# A nanobody interface on a DUF4258 protein

The target was a DUF4258 domain-containing protein from Calditrichota, and the sequence used may represent a single domain of it. The site was a largely helical surface on which nonpolar side chains lie beside an aspartate and an arginine. All structures and binding effects described here were computed, and none was measured.

Target sequence: MTHTTLSRHAQQRTGDRGISRVMIDAALAFGQKQRSDGSLYYIMTRRAVRDMLRVFQPDNPDRYRGLVVVCSPDKRTVITCFKNDNWTRKIRHKR

Starting nanobody: EVQLVESGGGLVQPGGSLRLSCVGSGRTDSLFFMGWYRQAPGQEPEFLARILWSGTTQYADSVKGRFTISRDLAKSTVYLQMDYLKPEDTAVYYCNAYSVDTKEEAWGQGTQVTVSS

This is the structural model for those sequences.
């Protein structure tokens, strides 16, 4: 299994914002991948959540929608994570 | 691809214990989870436990406190320790895994567990 560590900032988000490590792992596995400003973004779109639910049924799956996980380019470090449904539209239109 | 092979099933009396093993081979470095299901004749498969690549574990309510999932990453092996076994635990136990690379589940062939007085 691939190991991805959490930055100090990302660790705080799991404690403060109701974003679990399971949710971060799911985003890395199922999220829509986009590259922006030298980082990798994994976005839990409605489609990504639907795809996840075919094989993995967590408690409260609606909490996964809109999760964005930001990783270093080599996918070794989660830099930060947050929830924002509007972000998916903004990323799609970003160059 | 990933191949999974279960072992450790058998006949045990109520209240007894068994430890199942699932050895993965092939491209095991891309697995999101490995886990266990069981299926009794005429029933739908039932999720029991899984361990994610981060080490986080999840359990079905029906087995919490009695079953424990663990792993040995060096051996690509996942274990299911089953304690306080009951006749209703009688089933074929399957190991499964999900590969991020292929976006497919892999399943073992199953191992029979029979709990009988």
């Amino acid at each position: 299994m691939t190991h991805t560590t959490l930055s100090r900032h990302a660790q705080q988000r799991t404690g403060d914002r109701g974003i679990s490590r399971v949710m971060i792992d799911a985003a890395l596995a199922f999220g829509q991948k986009q590259r922006s400003d030298g980082s990798l973004y994994y976005i839990m779109t409605r489609r990504a959540v639907r795809d996840m639910l075919r094989v993995f049924q967590p408690d409260n799956p609606d909490r996964y929608r809109g999760l964005v996980v930001v990783c270093s380019p080599d996918k070794r470090t989660v830099i930060t994570c947050f929830k924002n449904d509007n972000w998916t539209r903004k990323i799609r239109h970003k160059r | 691809e990933v191949q999974l092979v279960e072992s450790g099933g058998g006949l045990v009396q109520p209240g007894g214990s068994l430890r199942l093993s699932c050895v993965g081979s092939g491209r095991t470095d891309s697995l999101f989870f490995m886990g266990w299901y069981r299926q009794a004749p005429g029933q739908e498969p039932e999720f029991l436990a899984r361990i994610l690549w981060s080490g986080t574990t999840q359990y079905a309510d029906s087995v919490k406190g009695r079953f424990t999932i663990s792993r040995d990453l060096a051996k690509s092996t996942v274990y299911l320790q089953m304690d306080y076994l009951k006749p209703e635990d009688t089933a074929v136990y399957y190991c499964n895994a999900y590969s991020v690379d292929t976006k497919e589940e892999a399943w073992g062939q199953g191992t029979q567990v029979t709990v009988s007085s």

Residues are numbered sequentially along each chain, without an antibody numbering scheme. Initially, binder F32 in CDR1 lay across the target's D25, A26, A29, F30 and F56. CDR2 met target R21, V22, D25, L28 and F56, while CDR3 reached target A29, F30 and V55. Each candidate introduced swaps into the incumbent, the best nanobody up to that point, and was compared with it.

## The three loops on the helical face

The first candidate carried D101E, at a CDR3 position with no persistent target contact. Computed binding was essentially unchanged, and the starting design remained the incumbent. The glutamate also found no partner, so its extra length probably mattered little.

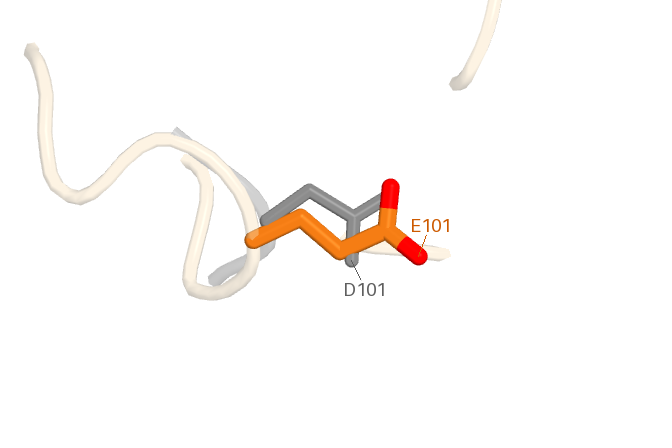
D101E is shown with no target residue near enough to draw; in the close-ups, old side chains are gray, new ones orange and target residues blue. In every panel, a dashed line is a polar contact in that particular model; the text goes by what most predictions agree on, which may be fewer bonds.

The next combined D29S, L31I and T56K. In CDR1, binder D29 had grazed target M1 and T2, and binder L31 target M1; in CDR2, binder T56 had rested on target V22. The result was a predicted loss, and the swaps were dropped. The serine gained a main-chain hydrogen bond with target T2, the isoleucine and lysine kept their predecessors' contacts, and binder S54 left target R21. These changes did not clearly explain the loss.

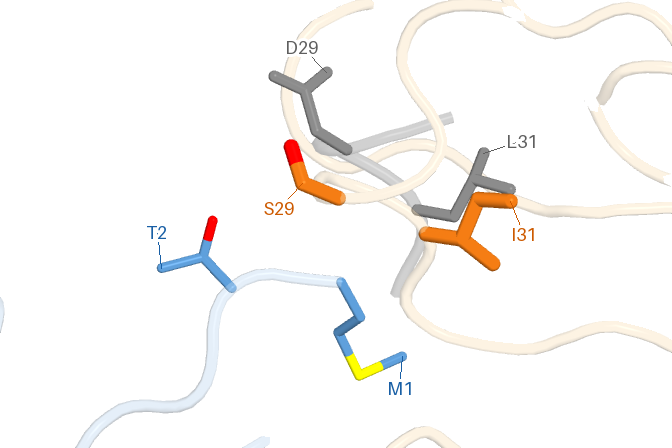
D29S and L31I are shown with target M1 and T2.

L52Y altered the CDR2 leucine lying against target V22 and F56. This candidate was predicted to bind more weakly and was discarded. It could not be placed reliably on the target, perhaps because tyrosine was too bulky for a space that suited leucine.

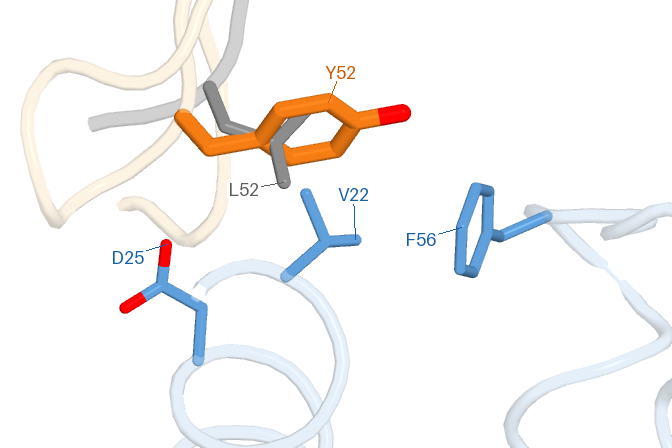
L52Y is shown with target V22, D25 and F56.

F32L, S54V and Y98F involved all three loops. Binder F32 had covered the middle of the site, binder S54 had touched target R21 and hydrogen-bonded to target D25, and binder Y98 had bridged target F30 and V55. Computed binding fell sharply, leaving the incumbent in place. No dependable complex emerged. An aromatic ring and two hydroxyls had gone together, so their contributions could not be separated.

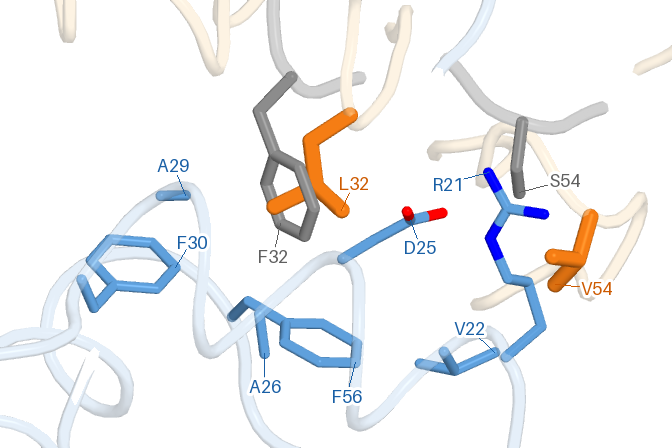
F32L and S54V are shown with target R21, V22, D25, A26, A29, F30 and F56.

Y98T changed only the CDR3 tyrosine spanning target F30 and V55. A large predicted loss ruled it out. The binding geometry again became uncertain; threonine retains a hydroxyl but probably lacked the reach and surface to cover both nonpolar partners.

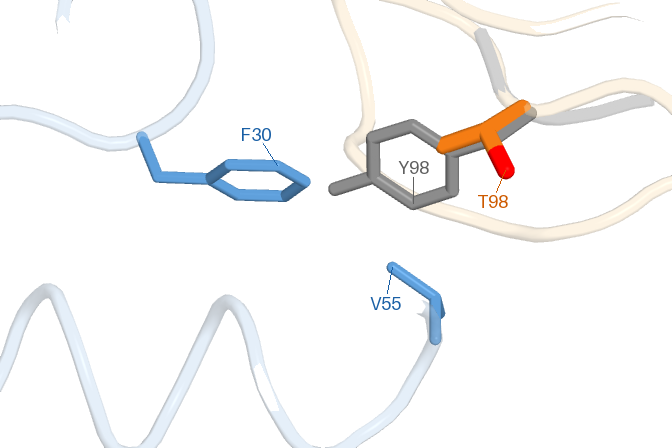
Y98T is shown with target F30 and V55.

D29G removed the CDR1 side chain at the fringe of target M1 and T2. Computed binding held about level, and the incumbent stayed. Glycine brushed the same residues, suggesting that the aspartate contributed little. Binder S54 again parted from target R21, so that contact also appeared dispensable.

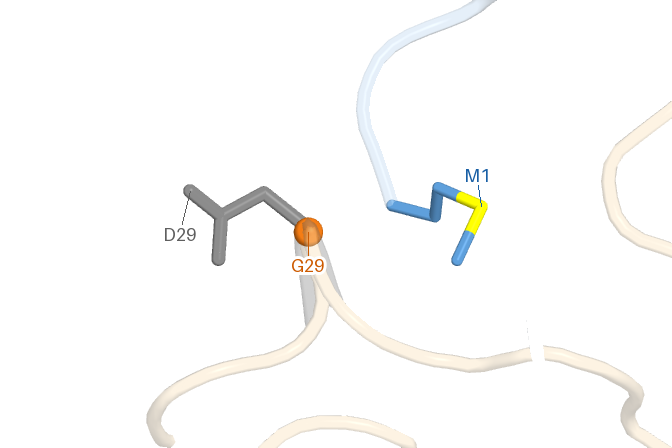
D29G is shown with target M1.

## Around target D25 and the nonpolar patch

One candidate joined W53S in CDR2 with D101E and E105Q in CDR3. Binder W53 had lain against target D25 and L28, hydrogen-bonding to the aspartate; binder D101 had no stable partner, and binder E105 touched target V55. Computed binding went up, and this became the incumbent, with all three swaps retained.

The serine hydrogen-bonded to both target T2 and D25, and binder L31 gained a main-chain hydrogen bond with target T2. The glutamate remained free, while the glutamine still touched target V55. A smaller residue at binder position 53 may have let the target's N-terminus settle against CDR1. D101E had been neutral alone, but the shares of W53S and E105Q were unresolved.

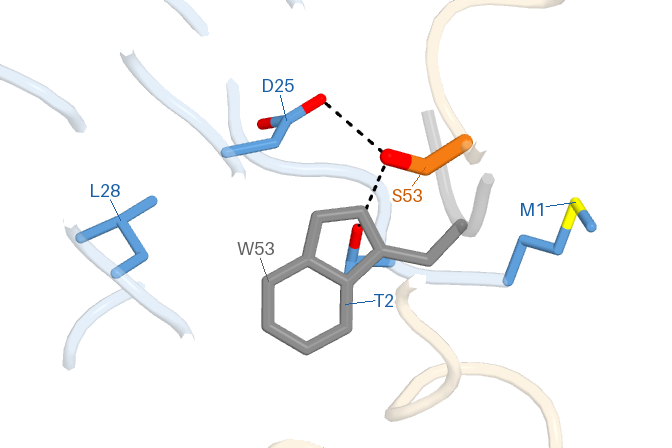
W53S is shown with target M1, T2, D25 and L28.

Y98L put an aliphatic side chain in place of the ring between target F30 and V55. The candidate was predicted to bind much more weakly and was set aside. Leucine reached target V55 but not F30. Although binder F33, L52 and K103 made new contacts, CDR1 lost its main-chain bonds to target T2. Nonpolar character alone was apparently insufficient.

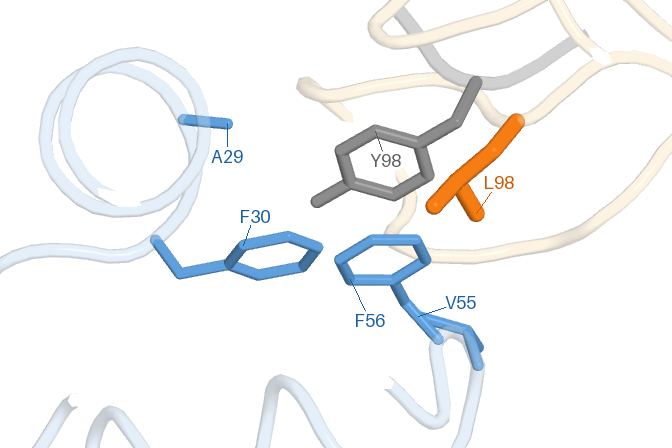
Y98L is shown with target A29, F30, V55 and F56.

S30Y, F32H and Y98Q came next. Binder S30 had only skimmed target T2, whereas binder F32 and Y98 covered the nonpolar patch around target F30. Computed binding dropped steeply, and none was kept. The model gave no trustworthy placement. Making both central residues more polar was a plausible cause, though the added CDR1 tyrosine could also have interfered.

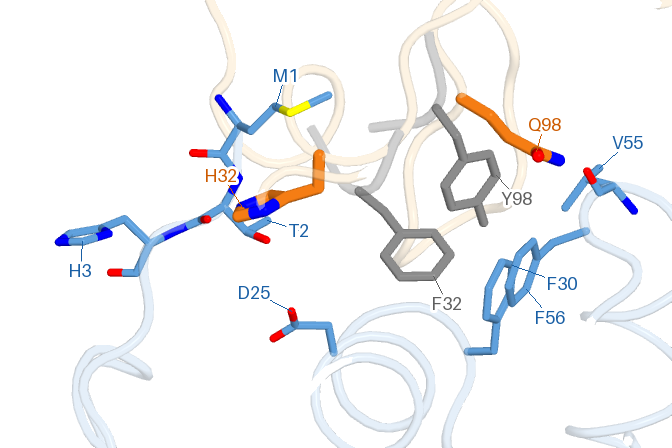
F32H and Y98Q are overlaid on the earlier design's pose, with target M1, T2, H3, D25, F30, V55 and F56.

Another candidate carried L31V, L52I and Y98I. Binder L31 had touched target M1 and bonded to the main chain of target T2, binder L52 had met target V22 and F56, and binder Y98 target F30 and V55. The predicted loss was large, and the incumbent stood. No reliable pose was found. All three replacements branch close to the backbone, which may have fitted poorly, although losing the tyrosine might have sufficed.

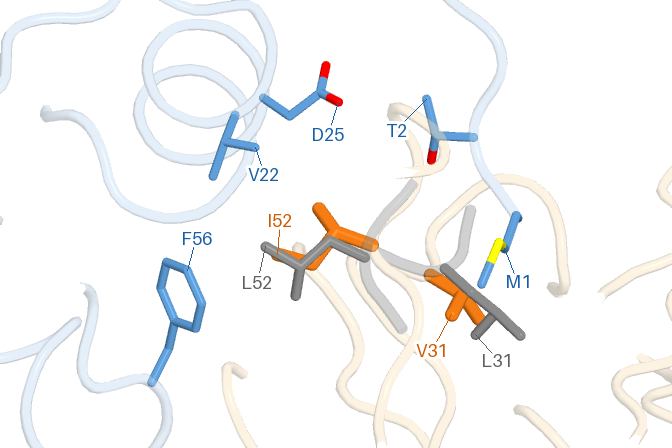
L52I and L31V are shown with target M1, T2, V22, D25 and F56.

## The target's N-terminus and helix end

L31F, S53M and V100Q surrounded target T2, which all three original residues contacted. Binder L31 also met target M1, binder S53 target D25, and binder V100 target A29. Computed binding went down, so the set was rejected. Phenylalanine made no lasting contact, methionine touched target T2 without the serine's hydrogen bonds, and glutamine kept only target A29. Binder T28 also lost its main-chain bond to target M1, and binder Q58 its packing against target F56. The larger residues may together have unsettled the N-terminus.

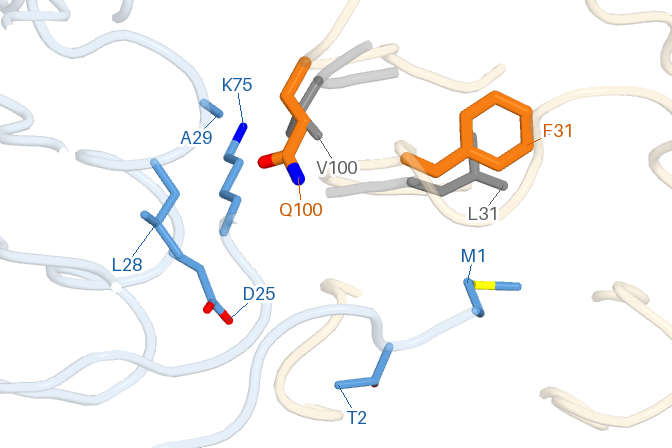
V100Q and L31F are shown with target M1, T2, D25, L28, A29 and K75.

In the candidate with I51T, S53R and V100L, the outgoing isoleucine had marginal contact with target M1, the serine bonded to target T2 and D25, and the valine touched target T2 and A29. It was predicted to bind more weakly and was not retained. Arginine formed a salt bridge with target D25 but approached the positive target R21. Threonine had no steady partner, and leucine touched only target A29. CDR1 lost its main-chain bonds to target M1 and T2, which probably outweighed the salt bridge.

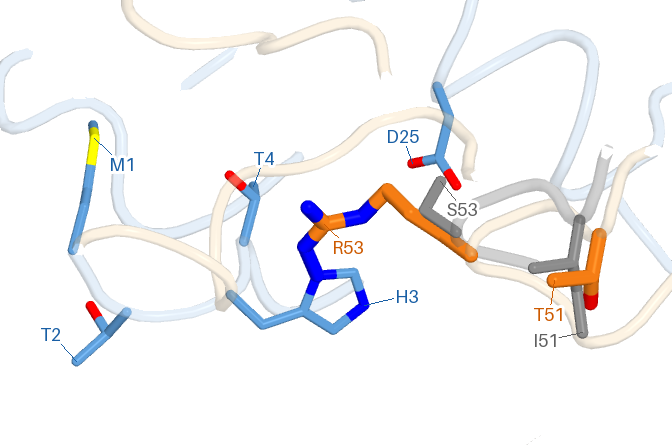
S53R and I51T are shown with target M1, T2, H3, T4 and D25.

K103R replaced a CDR3 lysine that just reached target A29. It brought a large predicted gain and was carried forward in a new incumbent. Arginine hydrogen-bonded to the backbone of target L28, A29, F30 and G31 and lay against target F30 and K33. Binder Y98 additionally gained packing and a hydrogen bond at target A29. Carbonyls at the end of a helix often lack partners, and the broad guanidinium group probably served them better than lysine's amine, despite the like charge of target K33 nearby.

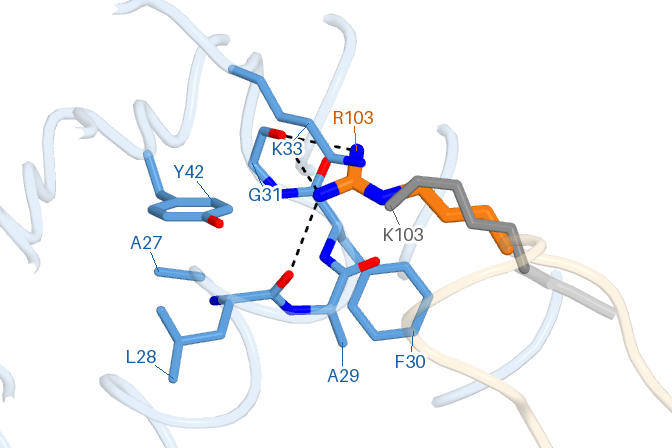
K103R is shown with target A27, L28, A29, F30, G31, K33 and Y42.

## CDR1 and CDR2 beside target D25

L52E introduced a charge where leucine had contacted target V22 and F56. Computed binding declined, and the leucine stayed. Glutamate kept target V22, lost target F56 and sat near the negative target D25. Repulsion and poorer nonpolar packing were likely causes.

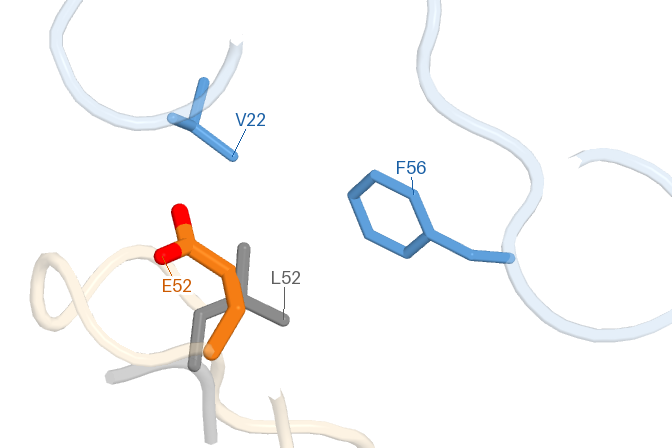
L52E is shown with target V22 and F56.

S53Y enlarged the residue linking target T2 and D25. The swap gave a predicted loss and was dropped. Tyrosine lay against target M1 and T2 and bonded to the latter's backbone, but no longer to target D25. Binder L31, M34 and R71 all lost contact with target M1, suggesting that the ring displaced the methionine.

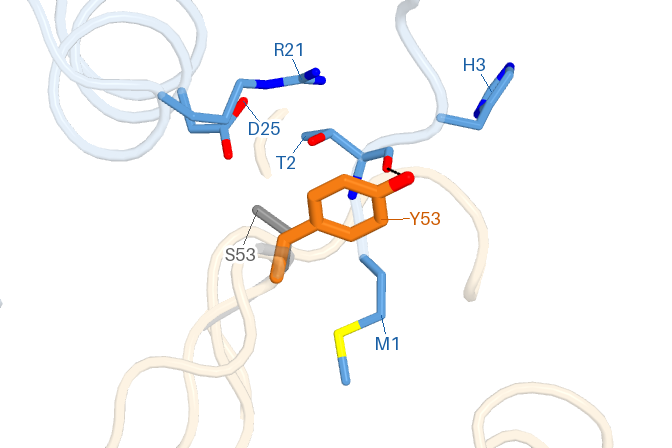
S53Y is shown with target M1, T2, H3, R21 and D25.

D29S, L31V and F32E all fell in CDR1, where binder D29 and L31 had bonded to the main chain of target T2, the leucine also touched target M1, and binder F32 covered the central patch. Weaker binding was predicted, and the incumbent remained. The nanobody shifted, with glutamate meeting target T2 and A29 and forming a salt bridge to target K75. Valine preserved the leucine's contacts, but the new serine only grazed the N-terminus. CDR2 lost hydrogen bonds to target D25, V55 and Q57. Removing the central ring may have driven the shift, though that swap was not isolated.

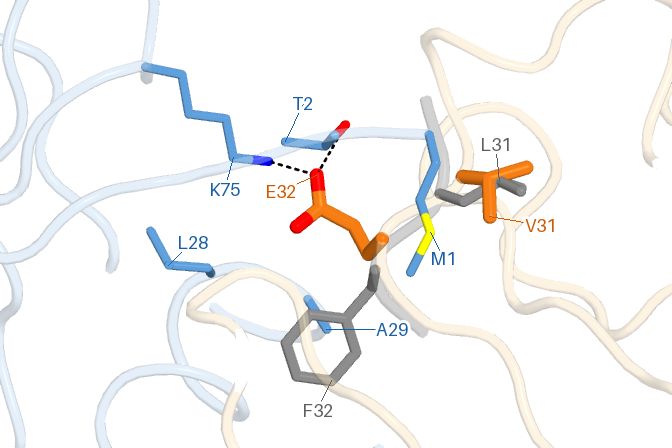
F32E and L31V are shown with target M1, T2, L28, A29 and K75, the old binder being overlaid on the new pose.

## CDR3 and its neighbours across the site

S53W and E101D restored two starting residues, accompanied by Q105L. Binder S53 had bonded to target T2 and D25, binder E101 had been free, and binder Q105 had touched target V55. Computed binding went down markedly, and the candidate was discarded. Tryptophan rested on target M1 and T2 without the serine's hydrogen bonds, aspartate grazed target K75, and leucine kept target V55. Binder M34 lost target M1, and binder Y98 its bond to target A29. Crowding at binder position 53 would fit the tyrosine result, but Q105L may have contributed.

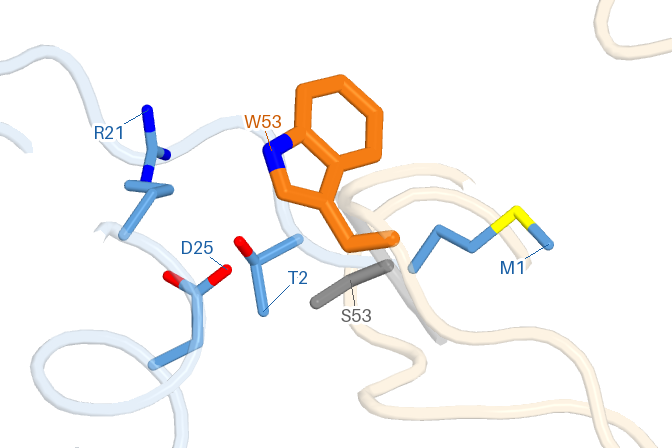
S53W is shown with target M1, T2, R21 and D25.

Y98I, on its own, replaced a tyrosine that now touched target A29, F30 and V55 and bonded to the alanine's backbone. The predicted loss was severe, so tyrosine was retained. Isoleucine reached only target F30, and CDR1's main-chain bonds to target M1 and T2 gave way, with one forming to target H3 instead. Like leucine, it seemed too short to span the patch.

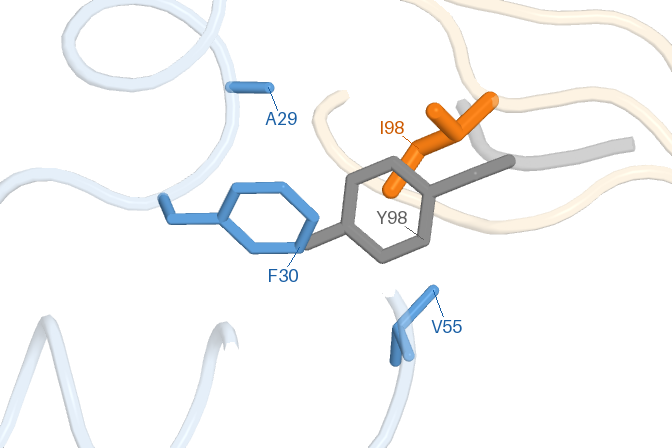
Y98I is shown with target A29, F30 and V55.

F32P, S53P and V100L replaced the central CDR1 ring, the serine bonded to target T2 and D25, and the valine against target T2 and A29. This candidate was predicted to bind far more weakly and did not displace the incumbent. Its position on the target was uncertain. The prolines removed useful side chains and may also have distorted their loops.

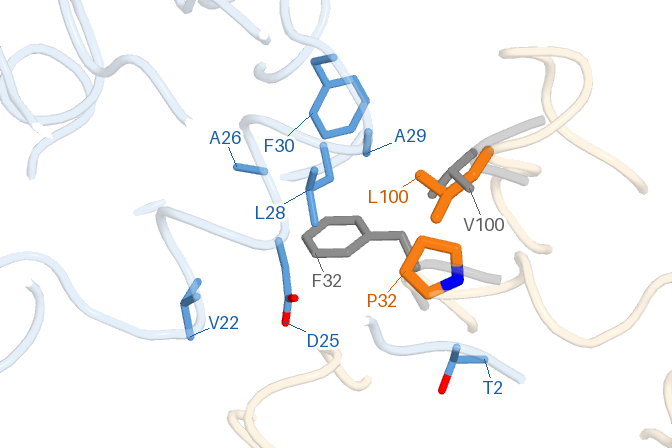
F32P and V100L are shown with target T2, V22, D25, A26, L28, A29 and F30.

## The interface as a whole

The best design carried W53S, D101E, K103R and E105Q. It was predicted to bind much more tightly than the starting nanobody, with a confidently modelled interface.

Final nanobody: EVQLVESGGGLVQPGGSLRLSCVGSGRTDSLFFMGWYRQAPGQEPEFLARILSSGTTQYADSVKGRFTISRDLAKSTVYLQMDYLKPEDTAVYYCNAYSVETREQAWGQGTQVTVSS

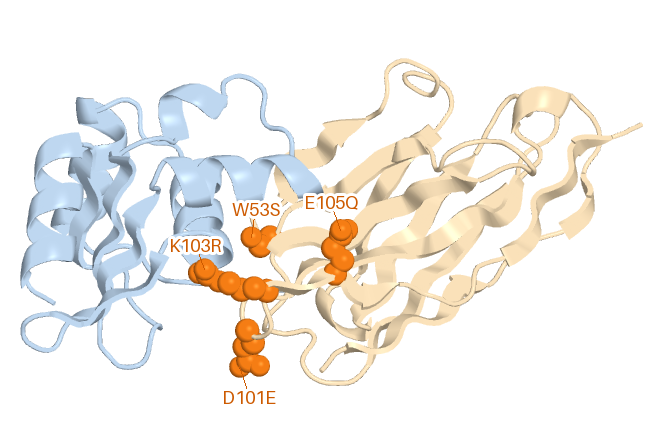
The final complex is shown with the target pale blue, the binder pale orange and side chains that differ from the start as orange spheres.

The predictions favored a nonpolar centre bordered by hydrogen bonds. Binder Y98 spanned target A29, F30 and V55, and threonine, leucine and isoleucine were all poor substitutes. Binder F32 covered the adjoining surface, although it was only ever replaced alongside other swaps. Against target V22 and F56, binder position 52 favored leucine over a bulky ring or an acid.

At the edges, the clearest preference was for arginine at binder position 103, facing the target backbone from L28 to G31. Binder position 53 favored a small hydrogen-bonding residue between target T2 and D25, leaving room for target M1 and for main-chain pairing with CDR1. Binder positions 29 and 101 tolerated the single swaps tested. Overall, the predictions argued against removing the central rings, placing negative charge near target D25 or crowding the target's N-terminus, and new salt bridges did not rescue candidates that lost the surrounding fit.